Interviewer: A methionine, with its flexible, sulfur-bearing side chain, lies on a strand at this site on the copper chaperone PCu(A)C from Hyphomicrobiales.

The target sequence is: MGHPACLLAGLPPVFAAEQGVTLSAPWIRLVISSRPAAGYFDLSNDSDEIHQIVGASSPACGTLMLHRSVSQGGTDRMVLVKSVPVAAHGSVSFAPGGYHLMCMSPAPDLKVGNPVPVTLRFGDGGTLSANFPVRGATGK

The starting minibinder, 78 residues long, is: DDDDFEYYYHFDNYEDLNIDERARWLILVYKEHFGAEGKAEAAALIRRLSADAIGEALDRLPEMTREEFMALLRRLAA

Backbone model:
């Protein structure tokens, strides 16, 4: 009867995961360190409630911001985004040409081949974290 | 600046770029990383590369000096 499984649960070093929300296919495109890098991933929301991504952070970035690429007159513009909704039983994709995380002032440890931690922050205060593999200009 | 928009267009759309667009982006990355020195010779070599060679050059550029990169371009264009 009774095993010390409680001891393992007594030290939660991270904030609880965002209920019903799953992050997959994470990666960062890094071309040259004098320019920002971009973060991509997919989110699915299997819950009955809408969730809002309201921010992101990483020790590998001076600032990590929500951005969206928009086409205007044959050129792309990058627009700061305050939040990104993920509908109940829906999904959102952060992919080249759409939504992305903009990694400003990349840190020296942001290098191709060195995964870096990224944390997403949600409107209800929850977080999701994952290690993002870092890829070069070609996405490899 | 319009150069920033062109850079990010290529950055965001690399997988869909044709060979001329990929070459143009590698030239922009060269200028951004190494400056103007040797740019005319680099551009001439880059325009001779296959799409796969442009990709290799893009991925290796950040790890090289300008002189090493020029040697790579000459080898890839040969």
């Amino acid at each position: 009867m009774g095993h010390p499984a409680c001891l393992l649960a007594g030290l939660p070093p991270v904030f609880a995961a965002e209920q019903g929300v799953t992050l997959s296919a994470p990666w960062i495109r890094l071309v040259i360190s004098s320019r920002p890098a971009a973060g991509y991933f997919d989110l699915s929301n299997d819950s009955d409630e809408i969730h809002q991504i309201v921010g992101a952070s990483s020790p590998a970035c001076g600032t990590l911001m929500l951005h969206r690429s928009v086409s205007q007159g044959g050129t792309d513009r990058m627009v700061l985004v305050k939040s990104v909704p993920v509908a109940a039983h829906g999904s959102v994709s952060f992919a080249p040409g759409g939504y992305h995380l903009m990694c400003m002032s990349p840190a020296p440890d942001l290098k191709v081949g060195n995964p870096v931690p990224v944390t997403l922050r949600f409107g209800d205060g929850g977080t999701l974290s994952a290690n993002f593999p870092v890829r070069g200009a070609t996405g490899k | 600046d319009d150069d920033d928009f062109e850079y990010y267009y290529h950055f965001d759309n690399y997988e869909d770029l044709n060979i001329d667009e990929r070459a143009r982006w590698l030239i922009l990355v060269y200028k951004e990383h190494f400056g103007a020195e040797g740019k005319a010779e680099a551009a001439a070599l880059i325009r001779r590369l296959s799409a796969d060679a442009i990709g290799e050059a893009l991925d290796r550029l950040p790890e090289m000096t300008r002189e090493e990169f020029m040697a790579l371009l000459r080898r890839l264009a040969a």

What do your answers rest on?

Designer: Every structure and outcome here is predicted, and nothing is measured. Each step makes substitutions in the parent, the best design so far. Because they come in groups, their individual roles are inferences.

Interviewer: Is the V29R, G55R, P62V variant a stronger or weaker binder than the parent?

Designer: Much weaker, by prediction, with no reliable placement on the target. In the parent, Val29 on helix 2 rests against target Val31 and Ile32, while the two helix 4 positions only graze the target. A long, charged arginine probably suits that nonpolar patch poorly.

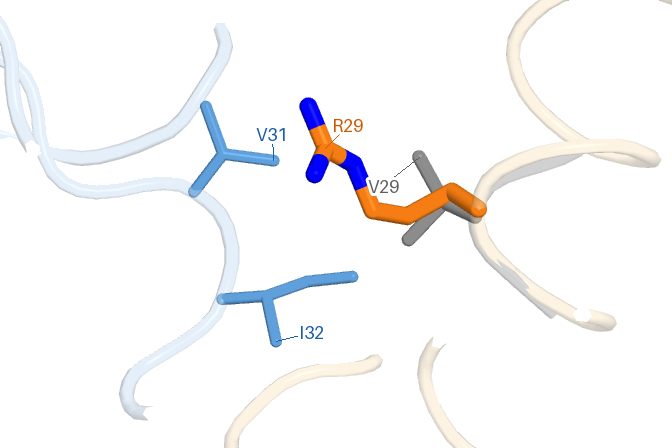
V29R by target Val31 and Ile32, with the old side chain gray, the new one orange and target residues blue. Only one of the repeated predictions is pictured each time, with dashes for its possible hydrogen bonds; a bond that most other predictions lack is treated as absent in the text.

Interviewer: After Y8M, E32R and D59N, does binding go down?

Designer: Yes, predicted binding falls. Binder Glu32 forms a salt bridge with target Arg35, and arginine there brings two positive charges together, a plausible cost. Binder Met8 keeps target Met78 but loses Pro36, while binder Asn59 preserves the aspartate's hydrogen bonds.

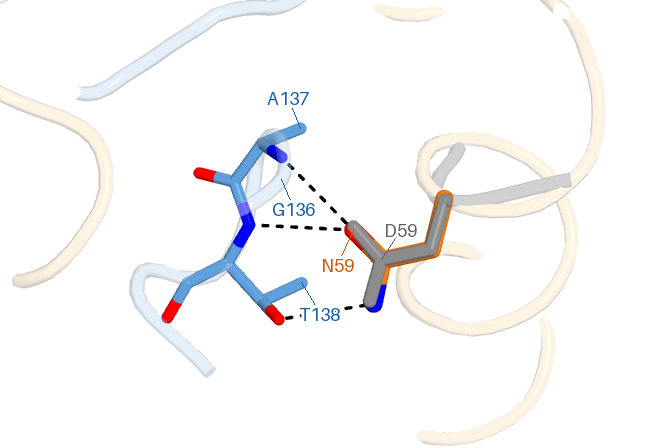
D59N beside target Gly136, Ala137 and Thr138.

Interviewer: Rate Y8W, V29N and L61D: helps, hurts or neutral?

Designer: The set hurts badly in the prediction, leaving no dependable pose. Binder Asn29 puts a polar group where valine meets target Val31 and Ile32, and binder Asp61 may add charge near that patch. The bulk of binder Trp8 could also contribute.

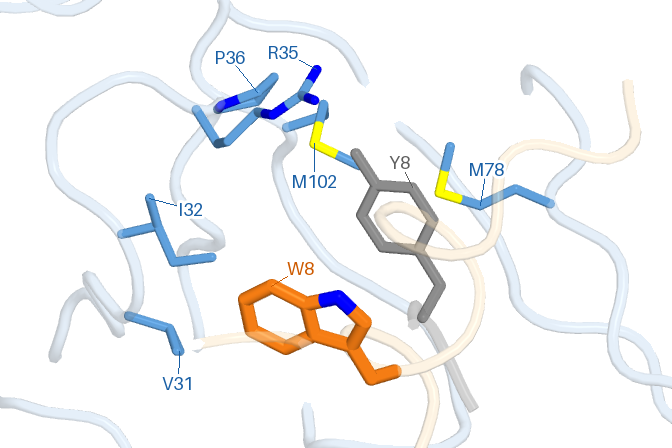
Y8W with target Arg35, Pro36, Met78 and Met102.

Interviewer: Briefly, what do Y8Q, D12A and W25M do to binding?

Designer: Little is predicted to change, so the parent stays. Binder Gln8 gives up target Pro36 and Met78, and binder Ala12 loses a hydrogen bond to target Ser69 but removes a like charge near target Asp76. The binder shifts, and new hydrogen bonds from its backbone to target Arg29 may compensate.

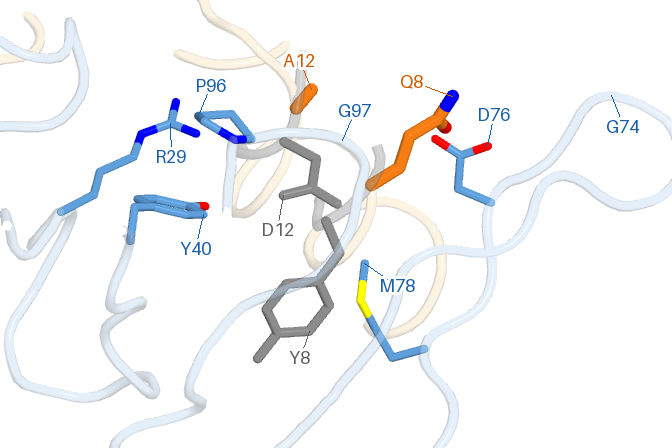
D12A and Y8Q with target Arg29, Asp76 and Met78.

Interviewer: If D4E, F11M and D12N are the only differences, does binding remain the same?

Designer: No, it is predicted to increase, and all three carry forward on helix 1. Binder Met11 reaches target Met102, and its backbone bonds to target Arg29. Binder Asn12 sheds the negative charge near target Asp76, lies against His100, and hydrogen-bonds to Tyr40 and the Gly97 backbone. Those gains apparently outweigh binder Glu4 losing the salt bridge to target Arg35.

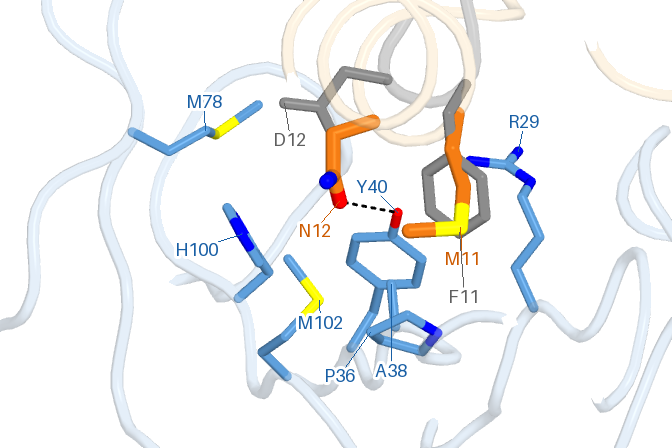
D12N and F11M among target Arg29, Tyr40, His100 and Met102.

Interviewer: How do you evaluate E15Q, H33Y and P62E?

Designer: The variant is expected to fall far below the parent. Binder Gln15 trades a salt bridge with target Arg29 for a hydrogen bond and leaves target Pro96. Binder Tyr33 and Glu62 both gain hydrogen bonds, so the lost charge pair is a reasonable suspect.

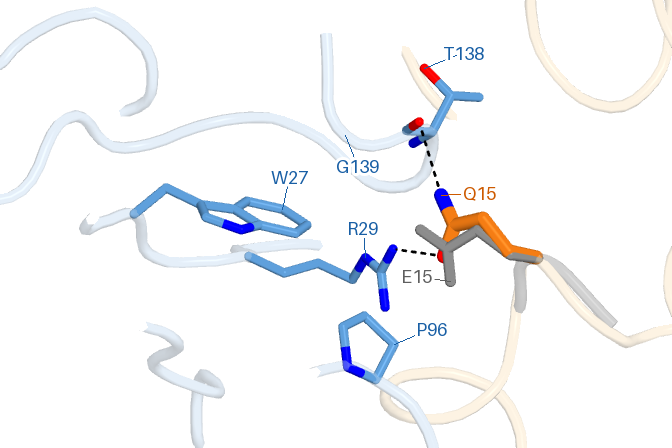
E15Q near target Trp27, Arg29 and Pro96.

Interviewer: Is the N12D, V29H variant stronger or weaker?

Designer: Far weaker in the model. Both residues gain hydrogen bonds, so the contacts alone don't explain it. Binder Asp12 restores a charge and His29 brings a polar ring against target Val31 and Ile32; stripping water from these groups may cost more than the bonds repay.

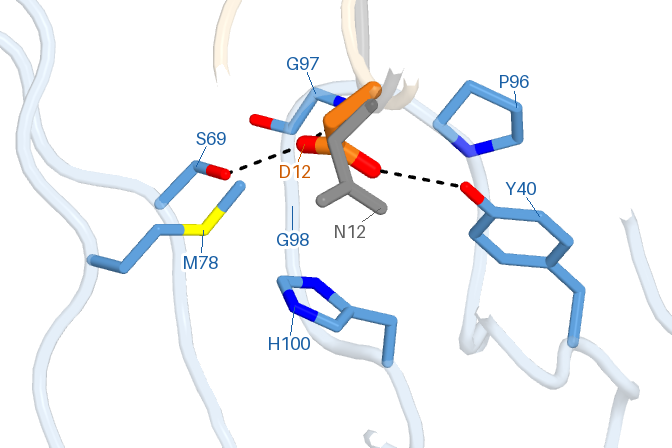
N12D among target Tyr40, Ser69 and Gly97.

Interviewer: Does binding drop after Y8L, Y9R, E15Y and P62Y?

Designer: Yes, a steep drop is predicted. Binder Tyr15 cannot keep the salt bridge to target Arg29, and binder Arg9 makes no lasting contact with target Asp76 despite their opposite charges. Binder Leu8 still covers target Pro36 and the nearby methionines, making it a less likely cause.

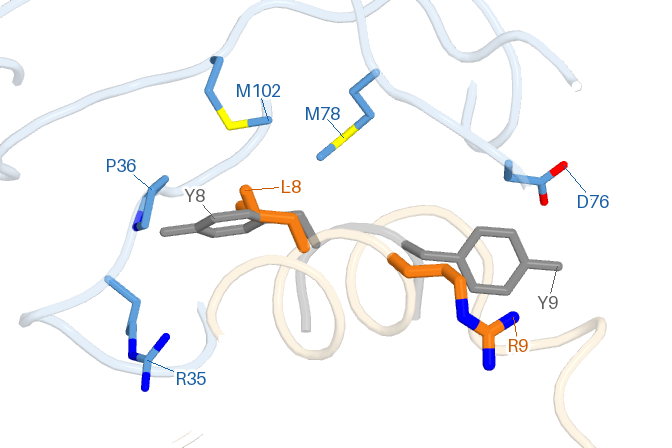
Y8L and Y9R with target Pro36, Asp76 and Met78.

Interviewer: Does D16K with E32A help, hurt or do neither?

Designer: It helps, as computed, and becomes the parent. The contacts offer little explanation: binder Lys16 only brushes target Pro96 and Gly97, and binder Ala32 gives up the salt bridge to target Arg35. Binder Pro62 does settle against target Ile32, which may contribute.

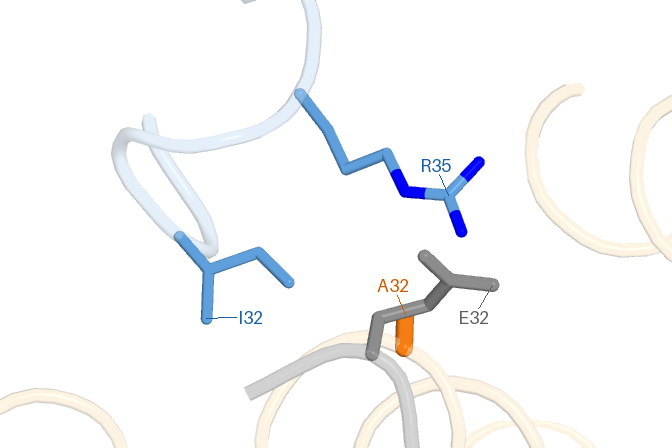
E32A beside target Ile32 and Arg35.

Interviewer: In brief, what about N12L, K16R and L61Q?

Designer: No real effect on predicted binding, so they are not kept. Binder Leu12 loses the hydrogen bond to target Tyr40 but holds the backbone bond to Gly97 and nestles against Met78, His100 and Met102. Nonpolar contact may stand in for the polar one, though binder Arg16 and Gln61 add contacts too.

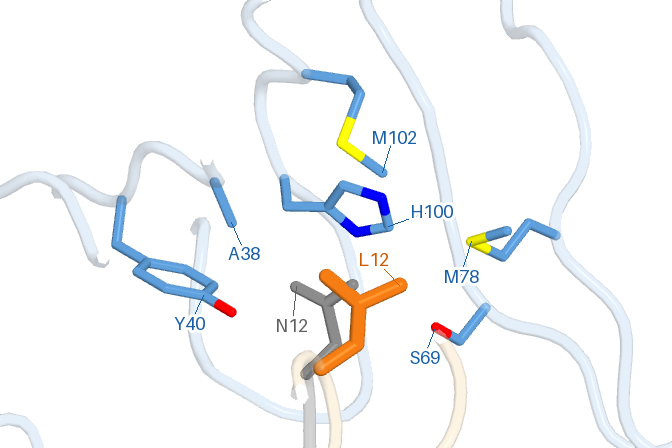
N12L among target Tyr40, Met78, His100 and Met102.

Interviewer: With only M11K and D59E changed, does binding hold level?

Designer: No, it is predicted to decrease sharply. Binder Lys11 bonds to the backbone of target Pro36 but leaves Met102, and its charge probably fits poorly in these largely nonpolar surroundings. Binder Glu59 retains the hydrogen bonds to target Ala137 and Thr138, although its extra length could carry a cost.

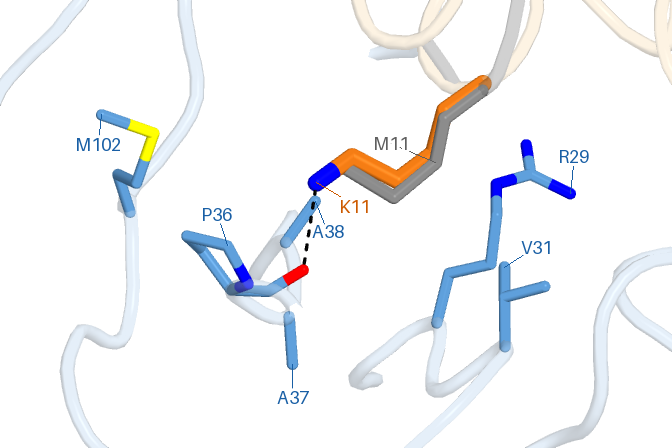
M11K with target Val31, Pro36 and Met102.

Interviewer: How does the Y8L, N13D, Y14W, L61V variant compare with the parent?

Designer: It probably underperforms, going by the prediction. The binder moves: its Leu8 lacks tyrosine's hold on target Pro36 and Met78, and its Met11 backbone loses the bond to target Arg29. Binder Trp14 still meets target Thr138. Which substitution drives the movement is unclear.

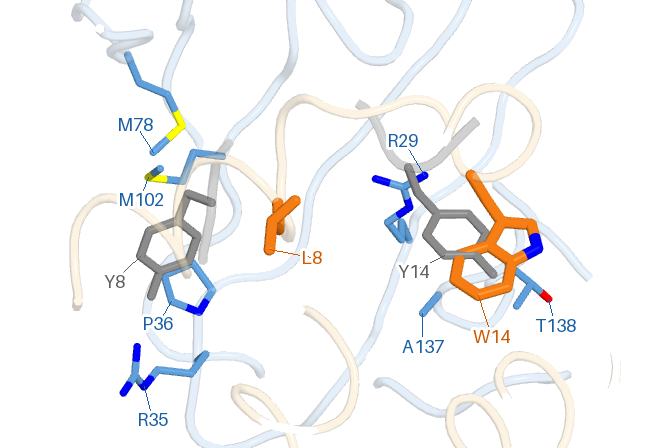
Y14W and Y8L with target Arg29, Pro36, Met78 and Thr138.

Interviewer: Stronger or weaker with E4Q, Y8S, M11S and D59G?

Designer: Much weaker, as modelled. Serines at binder positions 8 and 11 seem too small and polar to cover target Val31, Pro36, Met78 and Met102. Binder Gly59 drops the hydrogen bonds tying helix 4 to target Ala137 and Thr138, and the pose changes.

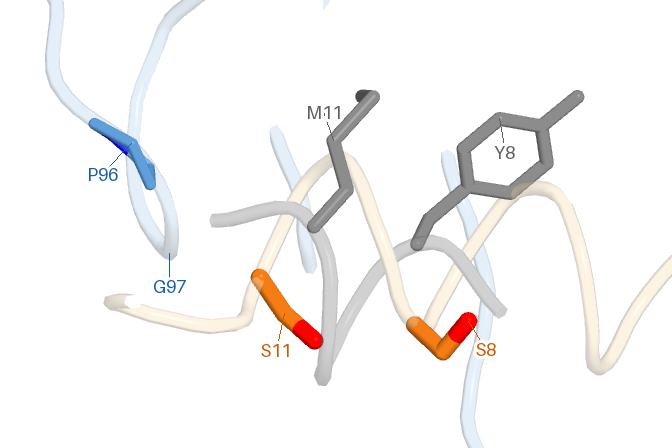
M11S and Y8S near target Pro96 and Gly97, with the old binder overlaid on the new pose.

Interviewer: Do Y14S and H33N lower binding?

Designer: Yes, predicted binding goes down a long way. Binder Ser14 gains a hydrogen bond to target Arg29 but loses the ring that lies on Thr138, while binder Asn33 still touches target Ile32. Binder Met11 also parts from target Met102, so lost packing may be responsible.

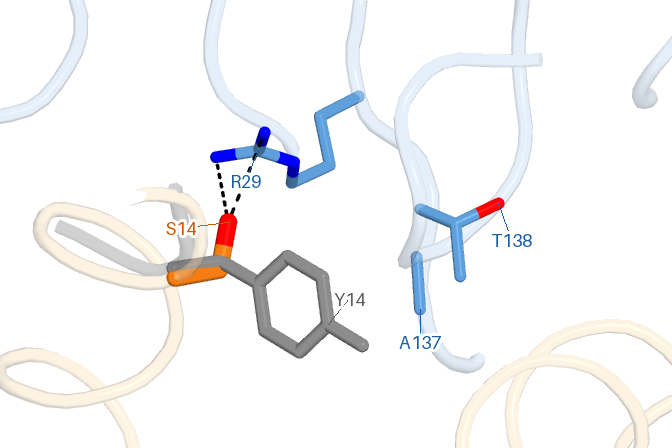
Y14S by target Arg29, Ala137 and Thr138.

Interviewer: How do you rate F5Y, Y7F, Y9I and W25F?

Designer: They help in the prediction, and all four enter the parent. Binder Tyr5, with its added hydroxyl, hydrogen-bonds to the backbone of target Met78. Binder Phe7 reaches beyond target Arg35 to Val31 and Ile32, and binder Ile9 spans target Asp76, Arg77 and Met78. Binder Phe25 keeps target Val31 but loses Ala137. Broader contact along helix 1 plausibly explains the gain.

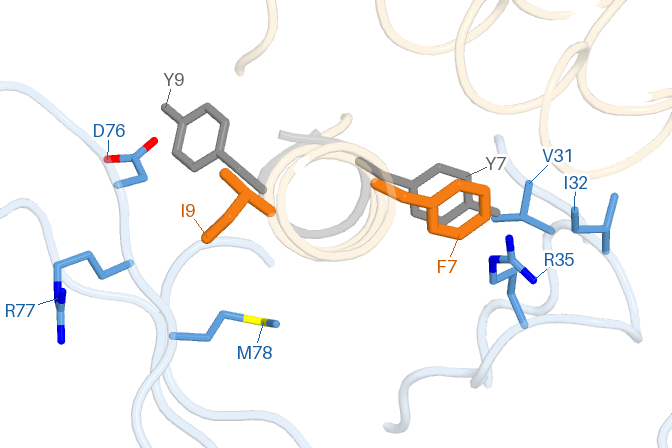
Y7F and Y9I with target Val31, Ile32, Arg35, Asp76, Arg77 and Met78.

Interviewer: Briefly, F7E with I9K?

Designer: The pair impairs predicted binding. Binder Glu7 gains a salt bridge with target Arg35 but loses Val31, and binder Lys9 merely skims the strand that isoleucine covers. Binder Tyr5 loses its hydrogen bond too. Close packing seems worth more here than complementary charge.

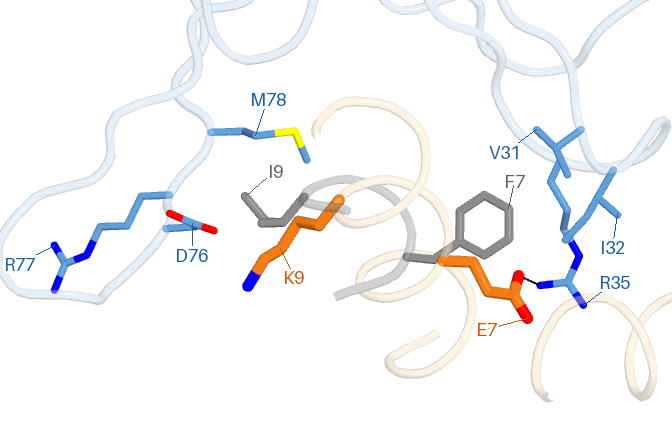
F7E and I9K with target Val31, Arg35, Asp76 and Met78.

Interviewer: If only I9V, E15A, A32R and L58Y differ, is binding unchanged?

Designer: No, a large decrease is expected. Binder Ala15 abandons the salt bridge to target Arg29, binder Arg32 puts a like charge by target Arg35, and the shorter binder Val9 reaches only target Asp76. All three could contribute, while binder Tyr58 stays on target Ala137.

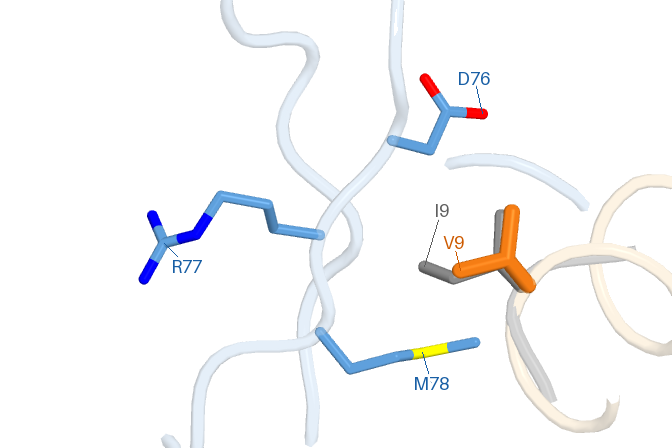
I9V beside target Asp76, Arg77 and Met78.

Interviewer: What is your evaluation of I9M, E15L, F25M and V29P?

Designer: The variant is predicted to underperform severely, without a trustworthy pose. Binder Leu15 has no charge to pair with target Arg29, and binder Pro29, lacking a backbone amide hydrogen, may disrupt helix 2. The parent stays.

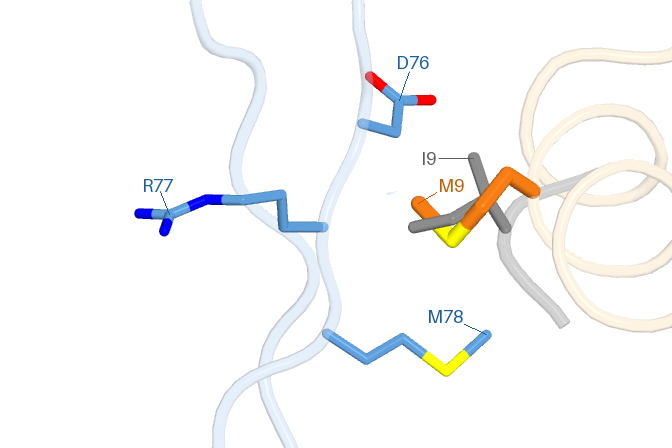
I9M with target Asp76, Arg77 and Met78.

Interviewer: Which design is best overall?

Designer: The one carrying D4E, F5Y, Y7F, Y9I, F11M, D12N, D16K, W25F and E32A. It is predicted to bind far better than the start, with a confidently modelled interface.

Its sequence is: DDDEYEFYIHMNNYEKLNIDERARFLILVYKAHFGAEGKAEAAALIRRLSADAIGEALDRLPEMTREEFMALLRRLAA

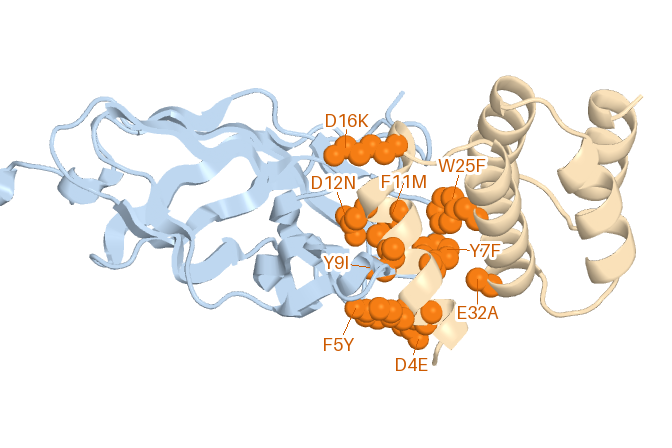
The final complex, with the target pale blue, the binder pale orange and side chains that differ from the start as orange spheres.

Interviewer: What does this target want from a binder?

Designer: The predictions favor a helix 1 with a broad, mostly nonpolar face. That means binder Phe7 on target Val31, Ile32 and Arg35; binder Tyr8 on target Pro36, Met78 and Met102; binder Ile9 along target Asp76 to Met78; and binder Met11 between target Val31 and Met102. They also favor a ring at binder position 14 against target Thr138, and a compact nonpolar residue at binder position 29 against target Val31.

The favored polar anchors are binder Glu15 paired with target Arg29, binder Asp59 bonded to target Ala137 and Thr138, and binder Tyr5 bonded to the backbone of target Met78. Binder position 12 appears to suit an uncharged side chain, either asparagine or leucine.

The predictions disfavor sets that remove binder Glu15, put polar residues or proline at binder position 29, add charge at 7, 9 or 11, or place arginine at 32. The target's arginines seem unequal: salt bridges to Arg35 disappear in improving steps, whereas every variant that replaces the glutamate facing Arg29 is predicted to bind far worse.